The target is a HicA family addiction module toxin from Bacteroidales, or possibly one domain of it: MKVLKVKVVMTILEANGWIHVRTRGDHWIYRKEGEARPIPVPGNPNDDLAIGTLKSIFRQAGITDEDLKNY

The starting antibody Fv, numbered sequentially along each chain, is: VH: QVQLQQSGAELVRPGASVTLSCKASGYDFAESFMHWVKQTPVHGLEWIGTILPLPDITAYNQKFKGKAILTAGKSSSTAYMELRSLTSEDSAVYYCTGFADRNRYWGQGTLVTVSA VL: DVVMTQTPLSLPVSLGDQASISCRSSQSLSSSNISRGFHWYLQKPGQSPNLLIYKVSNRASGVPDRFSGSGSGTDFTLKISRVEAEDLGVYFCSQTRYTPYTFGGGTKLEIK

Predicted starting complex, target first:
Amino acid sequence: MKVLKVKVVMTILEANGWIHVRTRGDHWIYRKEGEARPIPVPGNPNDDLAIGTLKSIFRQAGITDEDLKNY
Amino acid sequence: QVQLQQSGAELVRPGASVTLSCKASGYDFAESFMHWVKQTPVHGLEWIGTILPLPDITAYNQKFKGKAILTAGKSSSTAYMELRSLTSEDSAVYYCTGFADRNRYWGQGTLVTVSA
Amino acid sequence: DVVMTQTPLSLPVSLGDQASISCRSSQSLSSSNISRGFHWYLQKPGQSPNLLIYKVSNRASGVPDRFSGSGSGTDFTLKISRVEAEDLGVYFCSQTRYTPYTFGGGTKLEIK
């Protein structure tokens, strides 16, 4: 898995049915109906997102390597 | 007990607009997505869009952008859908639907008939 | 848009029969064990749709265990082990993985 910019992660979440519902501080809060936990995405859109955080976000969102192959 | 109560049937002329309502009770309306669905014999079930009342975020099926406008009254726990510039293609049953406590609840449907 | 194709369009049965309904999606809907965006609904005559199975295989509250859902990728199946009179109506599959959310065209379960 390569490093991705925050704005790319936001695009991937939205393509997978997650909706940006609010921003708290530097965190973009995403929700999806039927999923109990929101997903916070930290940072500014042009920043690179740390690999550990990236993996955690994708795990929470149910996003697979297949979903990522065009990014 | 979750209930979604929709407004009554509408008979309207082409070119007019109509606003349908969906009053929710028994769950956290403000923090829950409310969806609207169109049903016709020809096209079956079609998702129109969704609203999250707090903080008033909407997302639409592109097919219905400009046709449907979703709003919500958080204090009254009521979702609204305005259908604009009505044509005969807008004649349908319209449902509101929300998700709470691991189940999906549907309103009873509102029949809209567009007739000259 | 993700196209949901149901077969058969009409399924005549005798009470007590096993019934099987298929739904095929134009894009893969199963990925991980999270957010499987495939569901089944039953619309009985004169009623709103009612959730039957969510996330492929989970029965909604109050749904009898004679209903089961399975599948992955693009191919999904609803089975009814012993059809009862209250099971009659139109079954719809739906997907919520990708926007716009879409529904299958329906399968009418009816007595032969």
């Amino acid at each position: 898995m390569k490093v991705l910019k925050v704005k790319v992660v936001m695009t991937i979440l939205e393509a997978n049915g997650w909706i940006h519902v609010r921003t708290r501080g530097d965190h973009w809060i995403y929700r999806k109906e039927g999923e109990a936990r929101p997903i916070p995405v930290p940072g500014n859109p042009n920043d690179d997102l740390a690999i550990g955080t990236l993996k955690s976000i994708f795990r929470q969102a149910g996003i697979t390597d297949e979903d990522l192959k065009n990014y | 007990q979750v209930q979604l109560q929709q407004s009554g049937a509408e008979l309207v002329r082409p070119g007019a607009s109509v606003t349908l309502s969906c009053k929710a009770s028994g769950y956290d309306f403000a923090e829950s997505f409310m969806h609207w669905v169109k049903q016709t014999p020809v096209h079956g079930l079609e998702w129109i869009g969704t609203i999250l009342p707090l903080p008033d975020i909407t997302a639409y099926n592109q097919k219905f952008k400009g046709k449907a406008i979703l709003t919500a009254g958080k204090s009254s726990s009521t979702a609204y859908m305005e259908l604009r510039s009505l044509t005969s293609e807008d004649s349908a049953v319209y449902y509101c639907t929300g998700f709470a406590d691991r189940n999906r609840y549907w309103g009873q449907g509102t029949l809209v008939t567009v007739s000259a | 848009d993700v196209v949901m194709t149901q077969t058969p369009l009409s399924l005549p049965v005798s009470l007590g029969d096993q019934a099987s309904i298929s739904c095929r999606s134009s894009q893969s809907l199963s990925s991980s064990n999270i957010s499987r965006g495939f569901h089944w609904y039953l619309q009985k005559p004169g009623q709103s749709p009612n959730l039957l199975i969510y996330k492929v295989s989970n029965r909604a509250s109050g749904v009898p265990d004679r209903f089961s859902g399975s599948g992955s990728g693009t191919d999904f199946t609803l089975k009814i082990s012993r059809v009862e009179a209250e099971d009659l109506g139109v079954y719809f599959c739906s997907q919520t993985r990708y926007t716009p959310y879409t529904f299958g065209g329906g399968t009418k379960l009816e007595i032969k």

All structures and outcomes here are computed predictions, and none has been tested by experiment.

The first variant puts glycine in place of heavy-chain Phe99 and isoleucine in place of heavy-chain Arg104. Both CDR-H3 residues meet target Glu33, the ring by packing and the arginine through a salt bridge. When these edits are introduced, the predicted complex is weaker, and the starting design remains the template. Gly99 only grazes Glu33, Ile104 makes no lasting contact, and light-chain Lys55 loses its salt bridge to target Glu35. Depriving Glu33 of both cover and a countercharge is the likely cost.

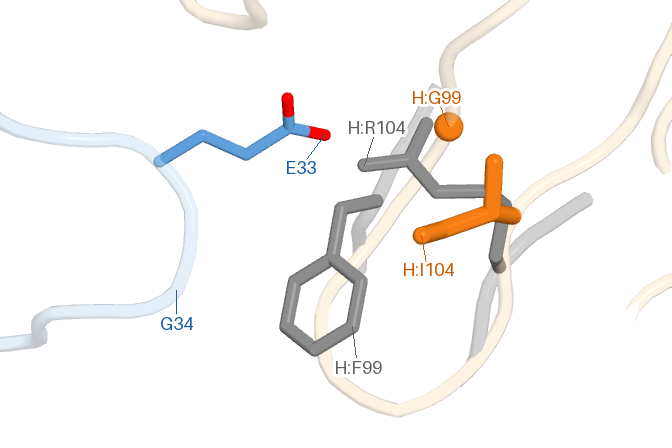
Heavy-chain Gly99 and Ile104 near target Glu33 and Gly34, with old side chains gray, new ones orange and target residues blue. Dashes in these pictures mark polar contacts in a single prediction; only those that persist from model to model count as bonds in the text.

Lysine goes in place of both heavy-chain Phe99, which rests against target Glu33, and light-chain Arg97 in CDR-L3, which hydrogen-bonds to target Asn16 and pairs with target Asp67. Once this variant is considered, binding is expected to increase greatly, and it becomes the template. Lys99 still lies against Glu33, where a positive charge should be welcome. Lys97 keeps the Asp67 salt bridge, hydrogen-bonds through its backbone to target Lys32, and bonds to the backbone of target Gly62. Light-chain Thr96 and Tyr98 also gain contacts, suggesting a better-seated loop, though the credit belongs to the pair.

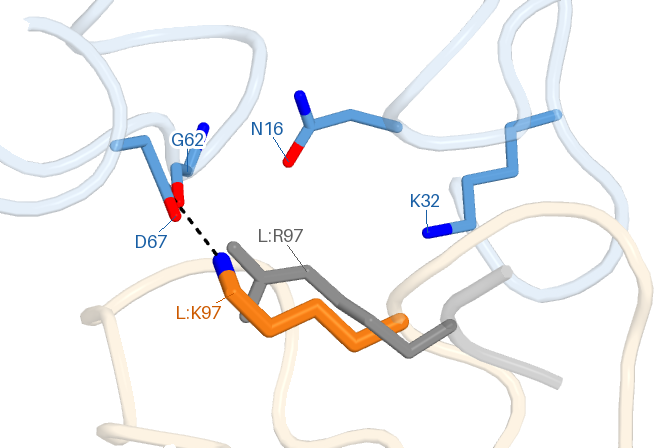
Lysine in place of light-chain Arg97, with target Asn16, Lys32, Gly62 and Asp67.

Next come glutamine in place of heavy-chain Leu52, a CDR-H2 residue lying against target Val21, and phenylalanine in place of light-chain Tyr101, which brushes target Gly17 and Lys32. Swapped into the template, the edits impair predicted binding and are dropped. Gln52 still meets Val21 and adds a hydrogen bond to target Arg31, while Phe101 brushes only Gly17. A polar amide may suit the valine less well than leucine does, or the tyrosine hydroxyl may be missed.

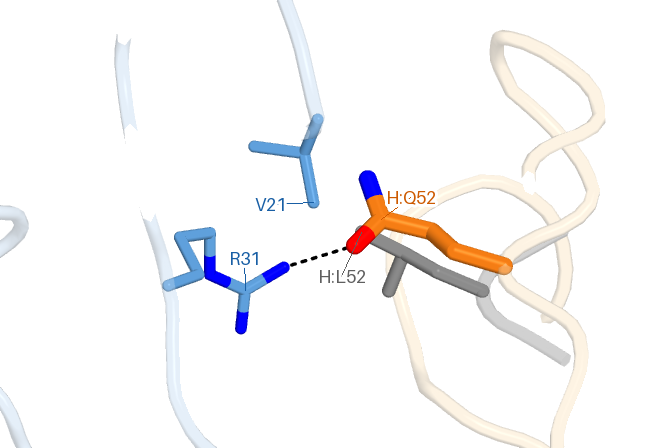
Glutamine in place of heavy-chain Leu52, with target Val21 and Arg31.

Another variant has glycine in place of heavy-chain Leu52, the neighbour of target Val21, and glutamine in place of light-chain Thr96, whose backbone bonds to target Lys32. With these edits, the modelled complex is much weaker, and the template stands. Gln96 preserves the backbone bond, but Gly52 has no lasting contact. Heavy-chain Pro53 now meets Val21, yet it probably cannot replace the leucine's nonpolar bulk.

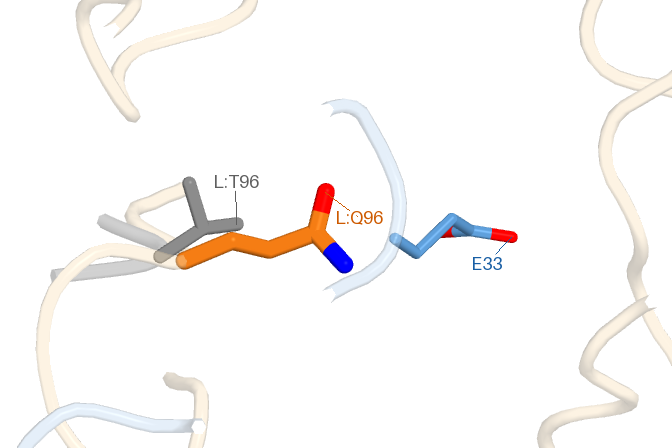
Glutamine in place of light-chain Thr96, with target Glu33.

Tyrosine in place of heavy-chain Ile57, which also touches target Val21, is paired with arginine in place of light-chain Lys97, the partner of target Lys32, Gly62 and Asp67. Binding is expected to fall far below that of the template, which is kept. Tyr57 lies against target Ile19 instead, and heavy-chain Leu52, Ala59 and Lys99 lose their packing. Arg97 gives up the lysine's bonds and brings its charge close to Lys32. Either larger side chain could be dislodging the binder.

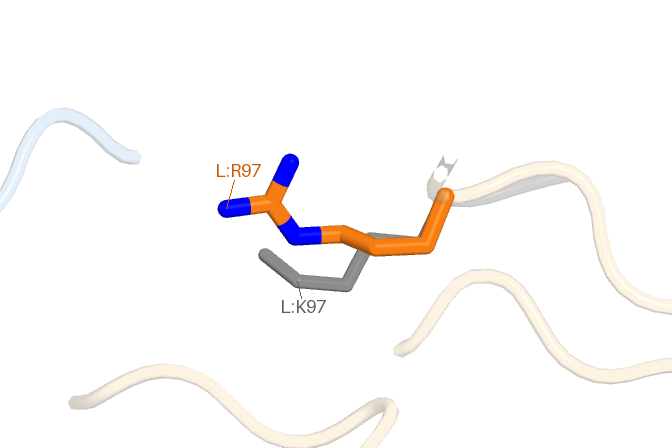
Arginine in place of light-chain Lys97, with the old binder laid onto the new pose and no target residue close enough to draw.

In CDR-H2, glycine goes in place of heavy-chain Thr50, which skims target Ile19, and glutamate in place of heavy-chain Leu54, which has no consistent target contact. Swapped in, the pair severely impairs predicted binding and is discarded. Gly50 loses touch with the target, and Glu54 just reaches target Arg22. Elsewhere, heavy-chain His35 stops packing against target Glu33, and light-chain Thr99 loses its backbone bond to target Ala15. The edited residues' own contacts explain little, though Thr50 may support its neighbours.

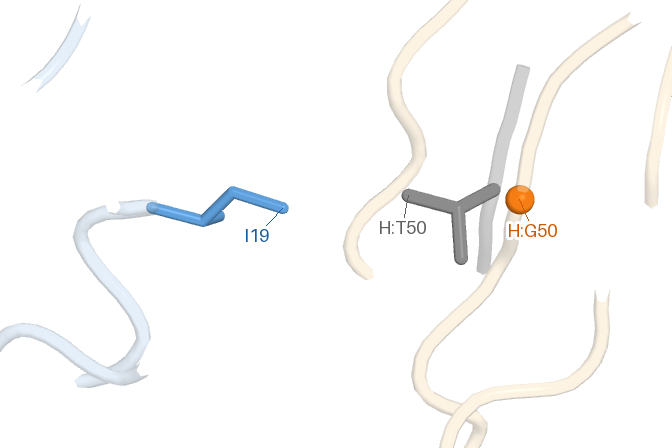
Glycine in place of heavy-chain Thr50, with target Ile19.

Heavy-chain Glu31 in CDR-H1 holds target Arg31 by a salt bridge and a backbone hydrogen bond. Serine in its place is combined with arginine in place of light-chain Lys97, which binds target Lys32, Gly62 and Asp67. When both are introduced, the computed complex is weaker, so neither is retained. Ser31 scarcely reaches Arg31. Arg97 keeps the Gly62 and Asp67 contacts and bonds to target Asn16, but again sits near Lys32. That meeting of like charges may contribute, as may the lost salt bridge.

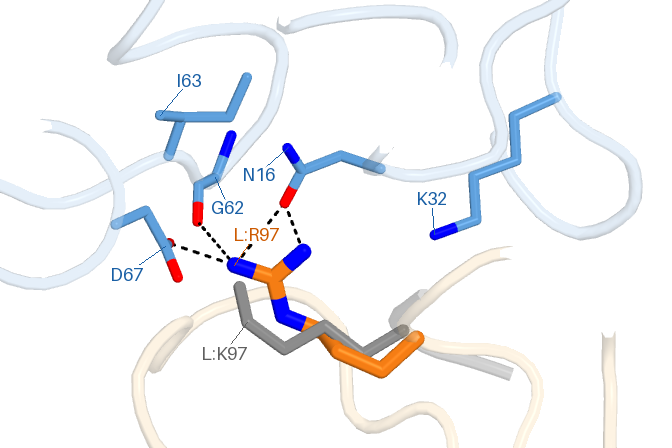
Arginine in place of light-chain Lys97, with target Asn16, Lys32, Gly62, Ile63 and Asp67.

Isoleucine in place of heavy-chain Pro55, at the fringe of target Val21, accompanies glutamate in place of light-chain Lys97, the countercharge to target Asp67. For this variant, expected binding drops steeply, and the template is unchanged. The binder has no reliably predicted position, so new contacts cannot be read. Repulsion between Glu97 and Asp67 is plausible, and removing the proline could also loosen CDR-H2.

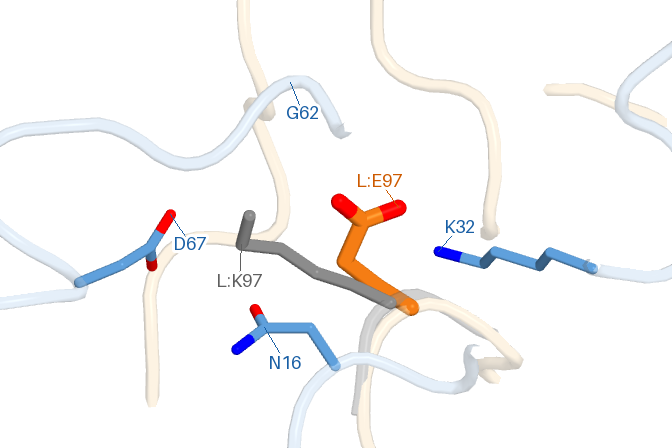
Glutamate in place of light-chain Lys97, with target Asn16, Lys32, Gly62 and Asp67.

Lysine goes in place of heavy-chain Glu31, the salt-bridge partner of target Arg31, and serine in place of light-chain Thr99, which bonds backbone to backbone with target Ala15. Swapped into the template, these edits boost predicted binding, and both are carried forward. Ser99 keeps the backbone bond, while Lys31 only grazes Arg31. The contacts do not explain the gain, but the salt bridge appears dispensable, which casts more suspicion on light-chain Arg97 in the earlier heavy-chain Ser31 variant.

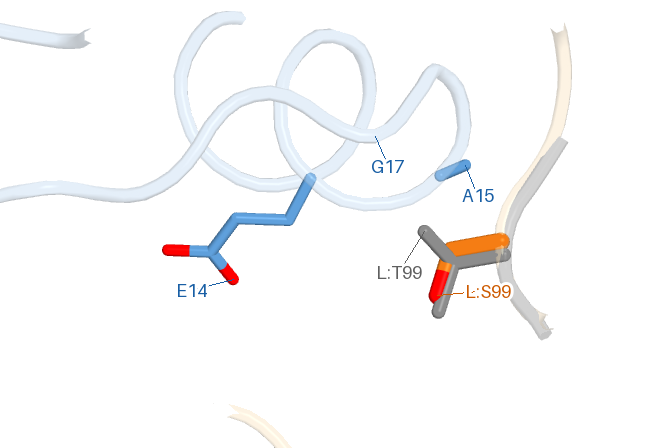
Serine in place of light-chain Thr99, with target Glu14, Ala15 and Gly17.

The next edits are aspartate in place of heavy-chain Phe33 and arginine in place of light-chain Tyr98. The phenylalanine lies against target Ile19, Arg31 and Glu33, while the tyrosine covers target Asn16 and Asp67 and hydrogen-bonds to the latter. When they are introduced, the predicted complex is far weaker, and the template holds. No dependable binding geometry emerges. Losing both aromatic surfaces probably matters, and Asp33 would also put a negative charge near Glu33.

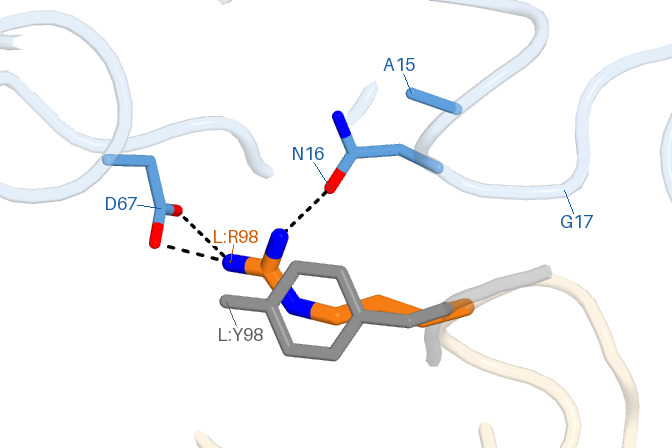
Arginine in place of light-chain Tyr98, with target Ala15, Asn16, Gly17 and Asp67.

Aspartate in place of heavy-chain Leu54, which stays clear of the target, comes with threonine in place of light-chain Arg36, a CDR-L1 residue that forms a salt bridge with target Glu35. Once this variant is considered, binding is expected to increase, making it the new template. Neither new side chain keeps a target contact. However, light-chain Ser32 now hydrogen-bonds to the backbone of target Gly62 and Ile63, and light-chain Asn33 to that of target Arg59. The smaller threonine may let CDR-L1 settle there, although Asp54 could also contribute.

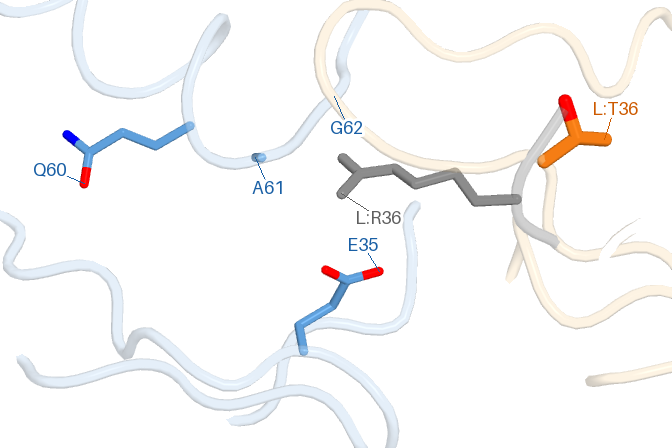
Threonine in place of light-chain Arg36, with target Glu35, Gln60, Ala61 and Gly62.

Threonine then goes in place of heavy-chain Leu52, which rests on target Val21, and proline in place of light-chain Ser31, which rests on target Gly62. Together they sharply impair modelled binding and are set aside. The shorter Thr52 hardly reaches Val21. Pro31 still meets Gly62, but neighbouring light-chain Ser32 loses its bonds to the target backbone, perhaps because proline constrains the loop.

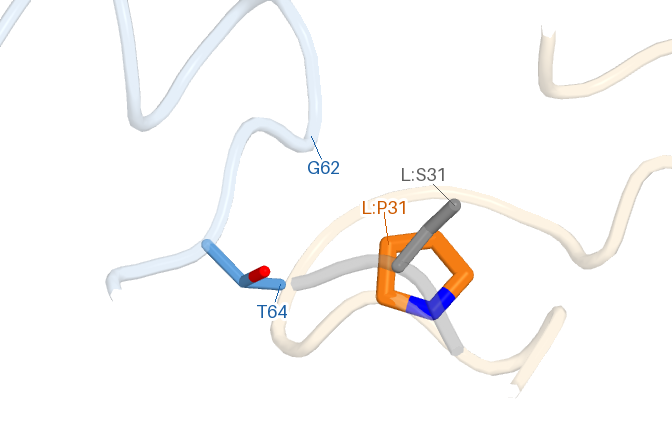
Proline in place of light-chain Ser31, with target Gly62 and Thr64.

A further variant has threonine in place of heavy-chain Ile57 and leucine in place of heavy-chain Lys99, residues that lie against target Val21 and Glu33, respectively. With these edits, the predicted complex is about as tight as before, and the template is kept. Thr57 retains its packing and adds a hydrogen bond to the Val21 backbone, while Leu99 still meets Glu33. Unless the effects cancel, position 57 tolerates a small polar branch and position 99 needs bulk more than charge.

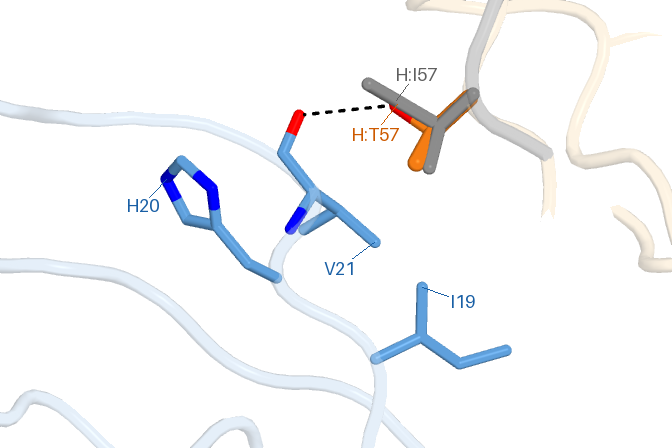
Threonine in place of heavy-chain Ile57, with target Ile19, His20 and Val21.

Histidine in place of heavy-chain Phe33, the ring spanning target Ile19, Arg31 and Glu33, is tried with tryptophan in place of light-chain Ser99, the backbone partner of target Ala15. Binding is expected to decrease greatly relative to the template, which stays. Trp99 preserves the backbone bond, but His33 packs only against Glu33, and light-chain Lys97 loses a hydrogen bond it makes to target Asn16 in the template. The smaller, polar ring probably covers too little, and tryptophan may crowd CDR-L3.

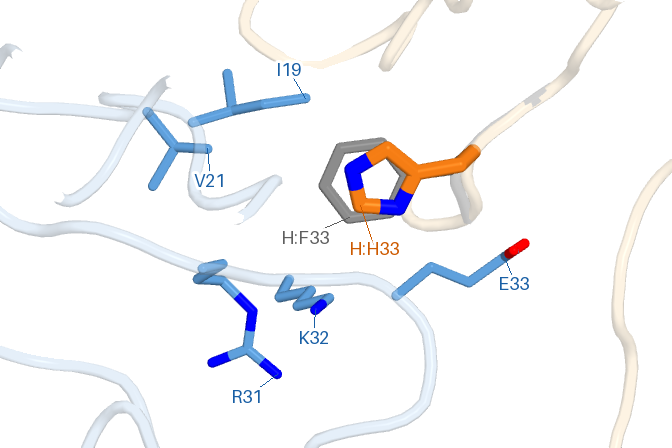
Histidine in place of heavy-chain Phe33, with target Ile19, Val21, Arg31, Lys32 and Glu33.

Leucine now goes in place of heavy-chain Phe33, with its hold on target Ile19, Arg31 and Glu33, and asparagine in place of light-chain Ser32, which bonds to the backbone of target Gly62 and Ile63. Swapped in, they greatly impair predicted binding and are not kept. Leu33 reaches only Glu33, and Asn32 merely skims target Arg59 and Gly62. Heavy-chain Ile57 also leaves target Val21. Hydrophobicity alone seems unable to match phenylalanine's reach, though the lost serine bonds may share the blame.

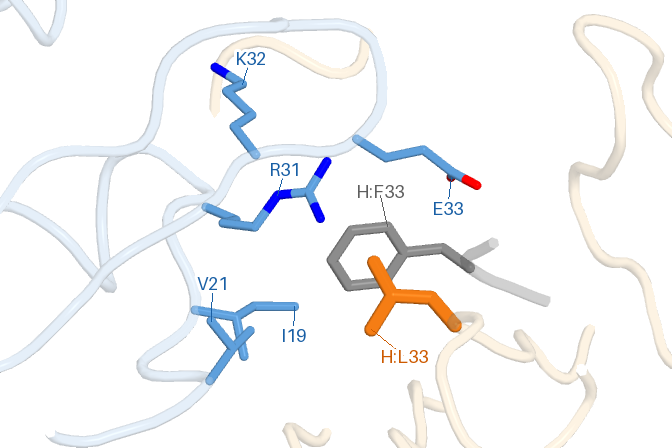
Leucine in place of heavy-chain Phe33, with target Ile19, Val21, Arg31, Lys32 and Glu33.

Within CDR-L3, arginine goes in place of light-chain Lys97, which engages target Asn16, Lys32, Gly62 and Asp67, and isoleucine in place of light-chain Ser99, which bonds to target Ala15. When the pair is introduced, the computed complex is much weaker, leaving the template as it is. Ile99 keeps its backbone bond and touches target Gly17. Arg97 loses Asn16 and once more brings its charge near Lys32, while light-chain Ser32 and Thr96 lose their hydrogen bonds. The extra bulk may unsettle both light-chain loops.

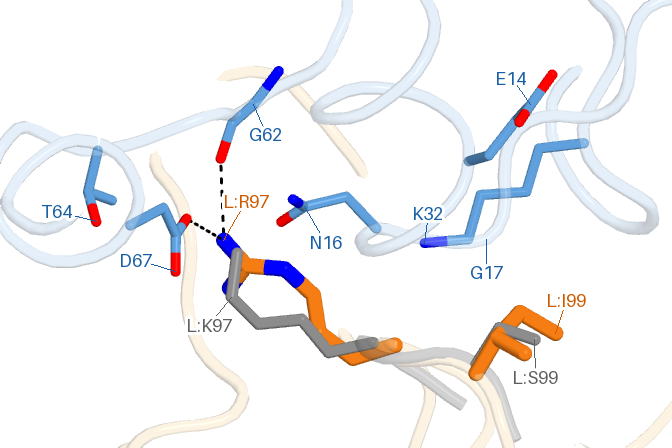
Light-chain Arg97 and Ile99, with target Glu14, Asn16, Gly17, Lys32, Gly62, Thr64 and Asp67.

Glutamine in place of heavy-chain Arg104, the salt-bridge partner of target Glu33, is combined with threonine in place of light-chain Tyr101, which lightly touches target Gly17 and Lys32. Once this variant is considered, expected binding decreases, and the template is retained. Neither new residue holds a target contact. As with isoleucine at position 104, the missing countercharge is a likely cause, though the tyrosine may matter too.

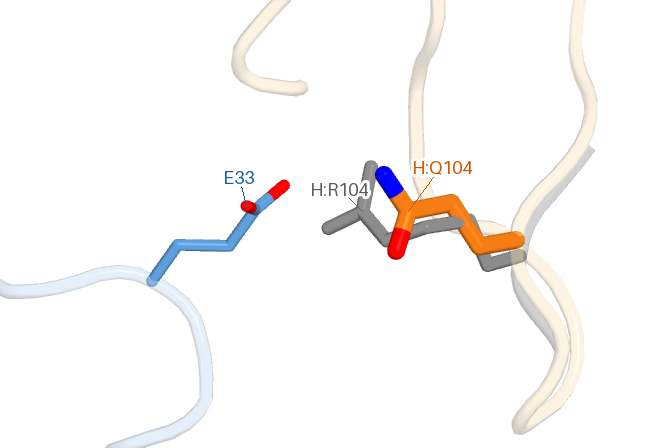
Glutamine in place of heavy-chain Arg104, with target Glu33.

The best design overall carries heavy-chain Lys31, Asp54 and Lys99 with light-chain Thr36, Lys97 and Ser99. It has a confidently modelled interface and is predicted to bind far better than the starting antibody: VH: QVQLQQSGAELVRPGASVTLSCKASGYDFAKSFMHWVKQTPVHGLEWIGTILPDPDITAYNQKFKGKAILTAGKSSSTAYMELRSLTSEDSAVYYCTGKADRNRYWGQGTLVTVSA VL: DVVMTQTPLSLPVSLGDQASISCRSSQSLSSSNISTGFHWYLQKPGQSPNLLIYKVSNRASGVPDRFSGSGSGTDFTLKISRVEAEDLGVYFCSQTKYSPYTFGGGTKLEIK

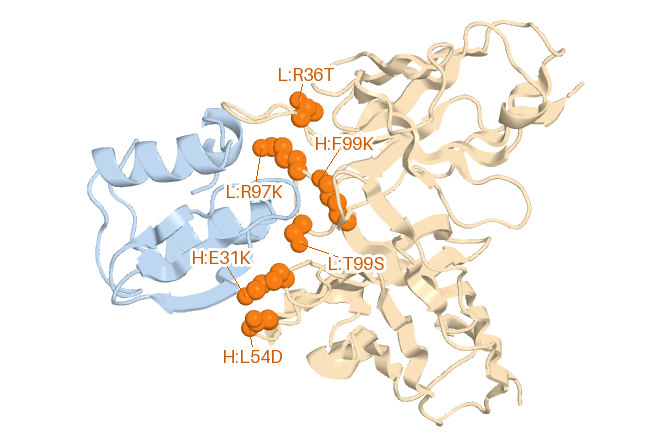
The whole final complex, with the target pale blue, the binder pale orange and side chains that differ from the start as orange spheres.

Because the edits come in pairs, preferences at single positions remain inferences. On the heavy chain, the predictions favor a nonpolar surface over target Ile19 and Val21, with phenylalanine at 33, leucine at 52 and a compact branched residue at 57. Target Glu33 is best met by His35, a positive Arg104, and a substantial side chain such as lysine or leucine at 99.

On the light chain, they favor lysine at 97, which reaches target Asp67 and the Gly62 backbone, with tyrosine at 98 and a small residue at 99. CDR-L1 does best when Ser32 and Asn33 can bond to the target backbone at Arg59, Gly62 and Ile63. Salt bridges to target Arg31 and Glu35 appear expendable. The predictions argue against shrinking heavy-chain 33 or 52, glycine at heavy-chain 50, a neutral heavy-chain 104, arginine or glutamate at light-chain 97, bulk at light-chain 99, and edits that disturb the backbone contacts of CDR-L1.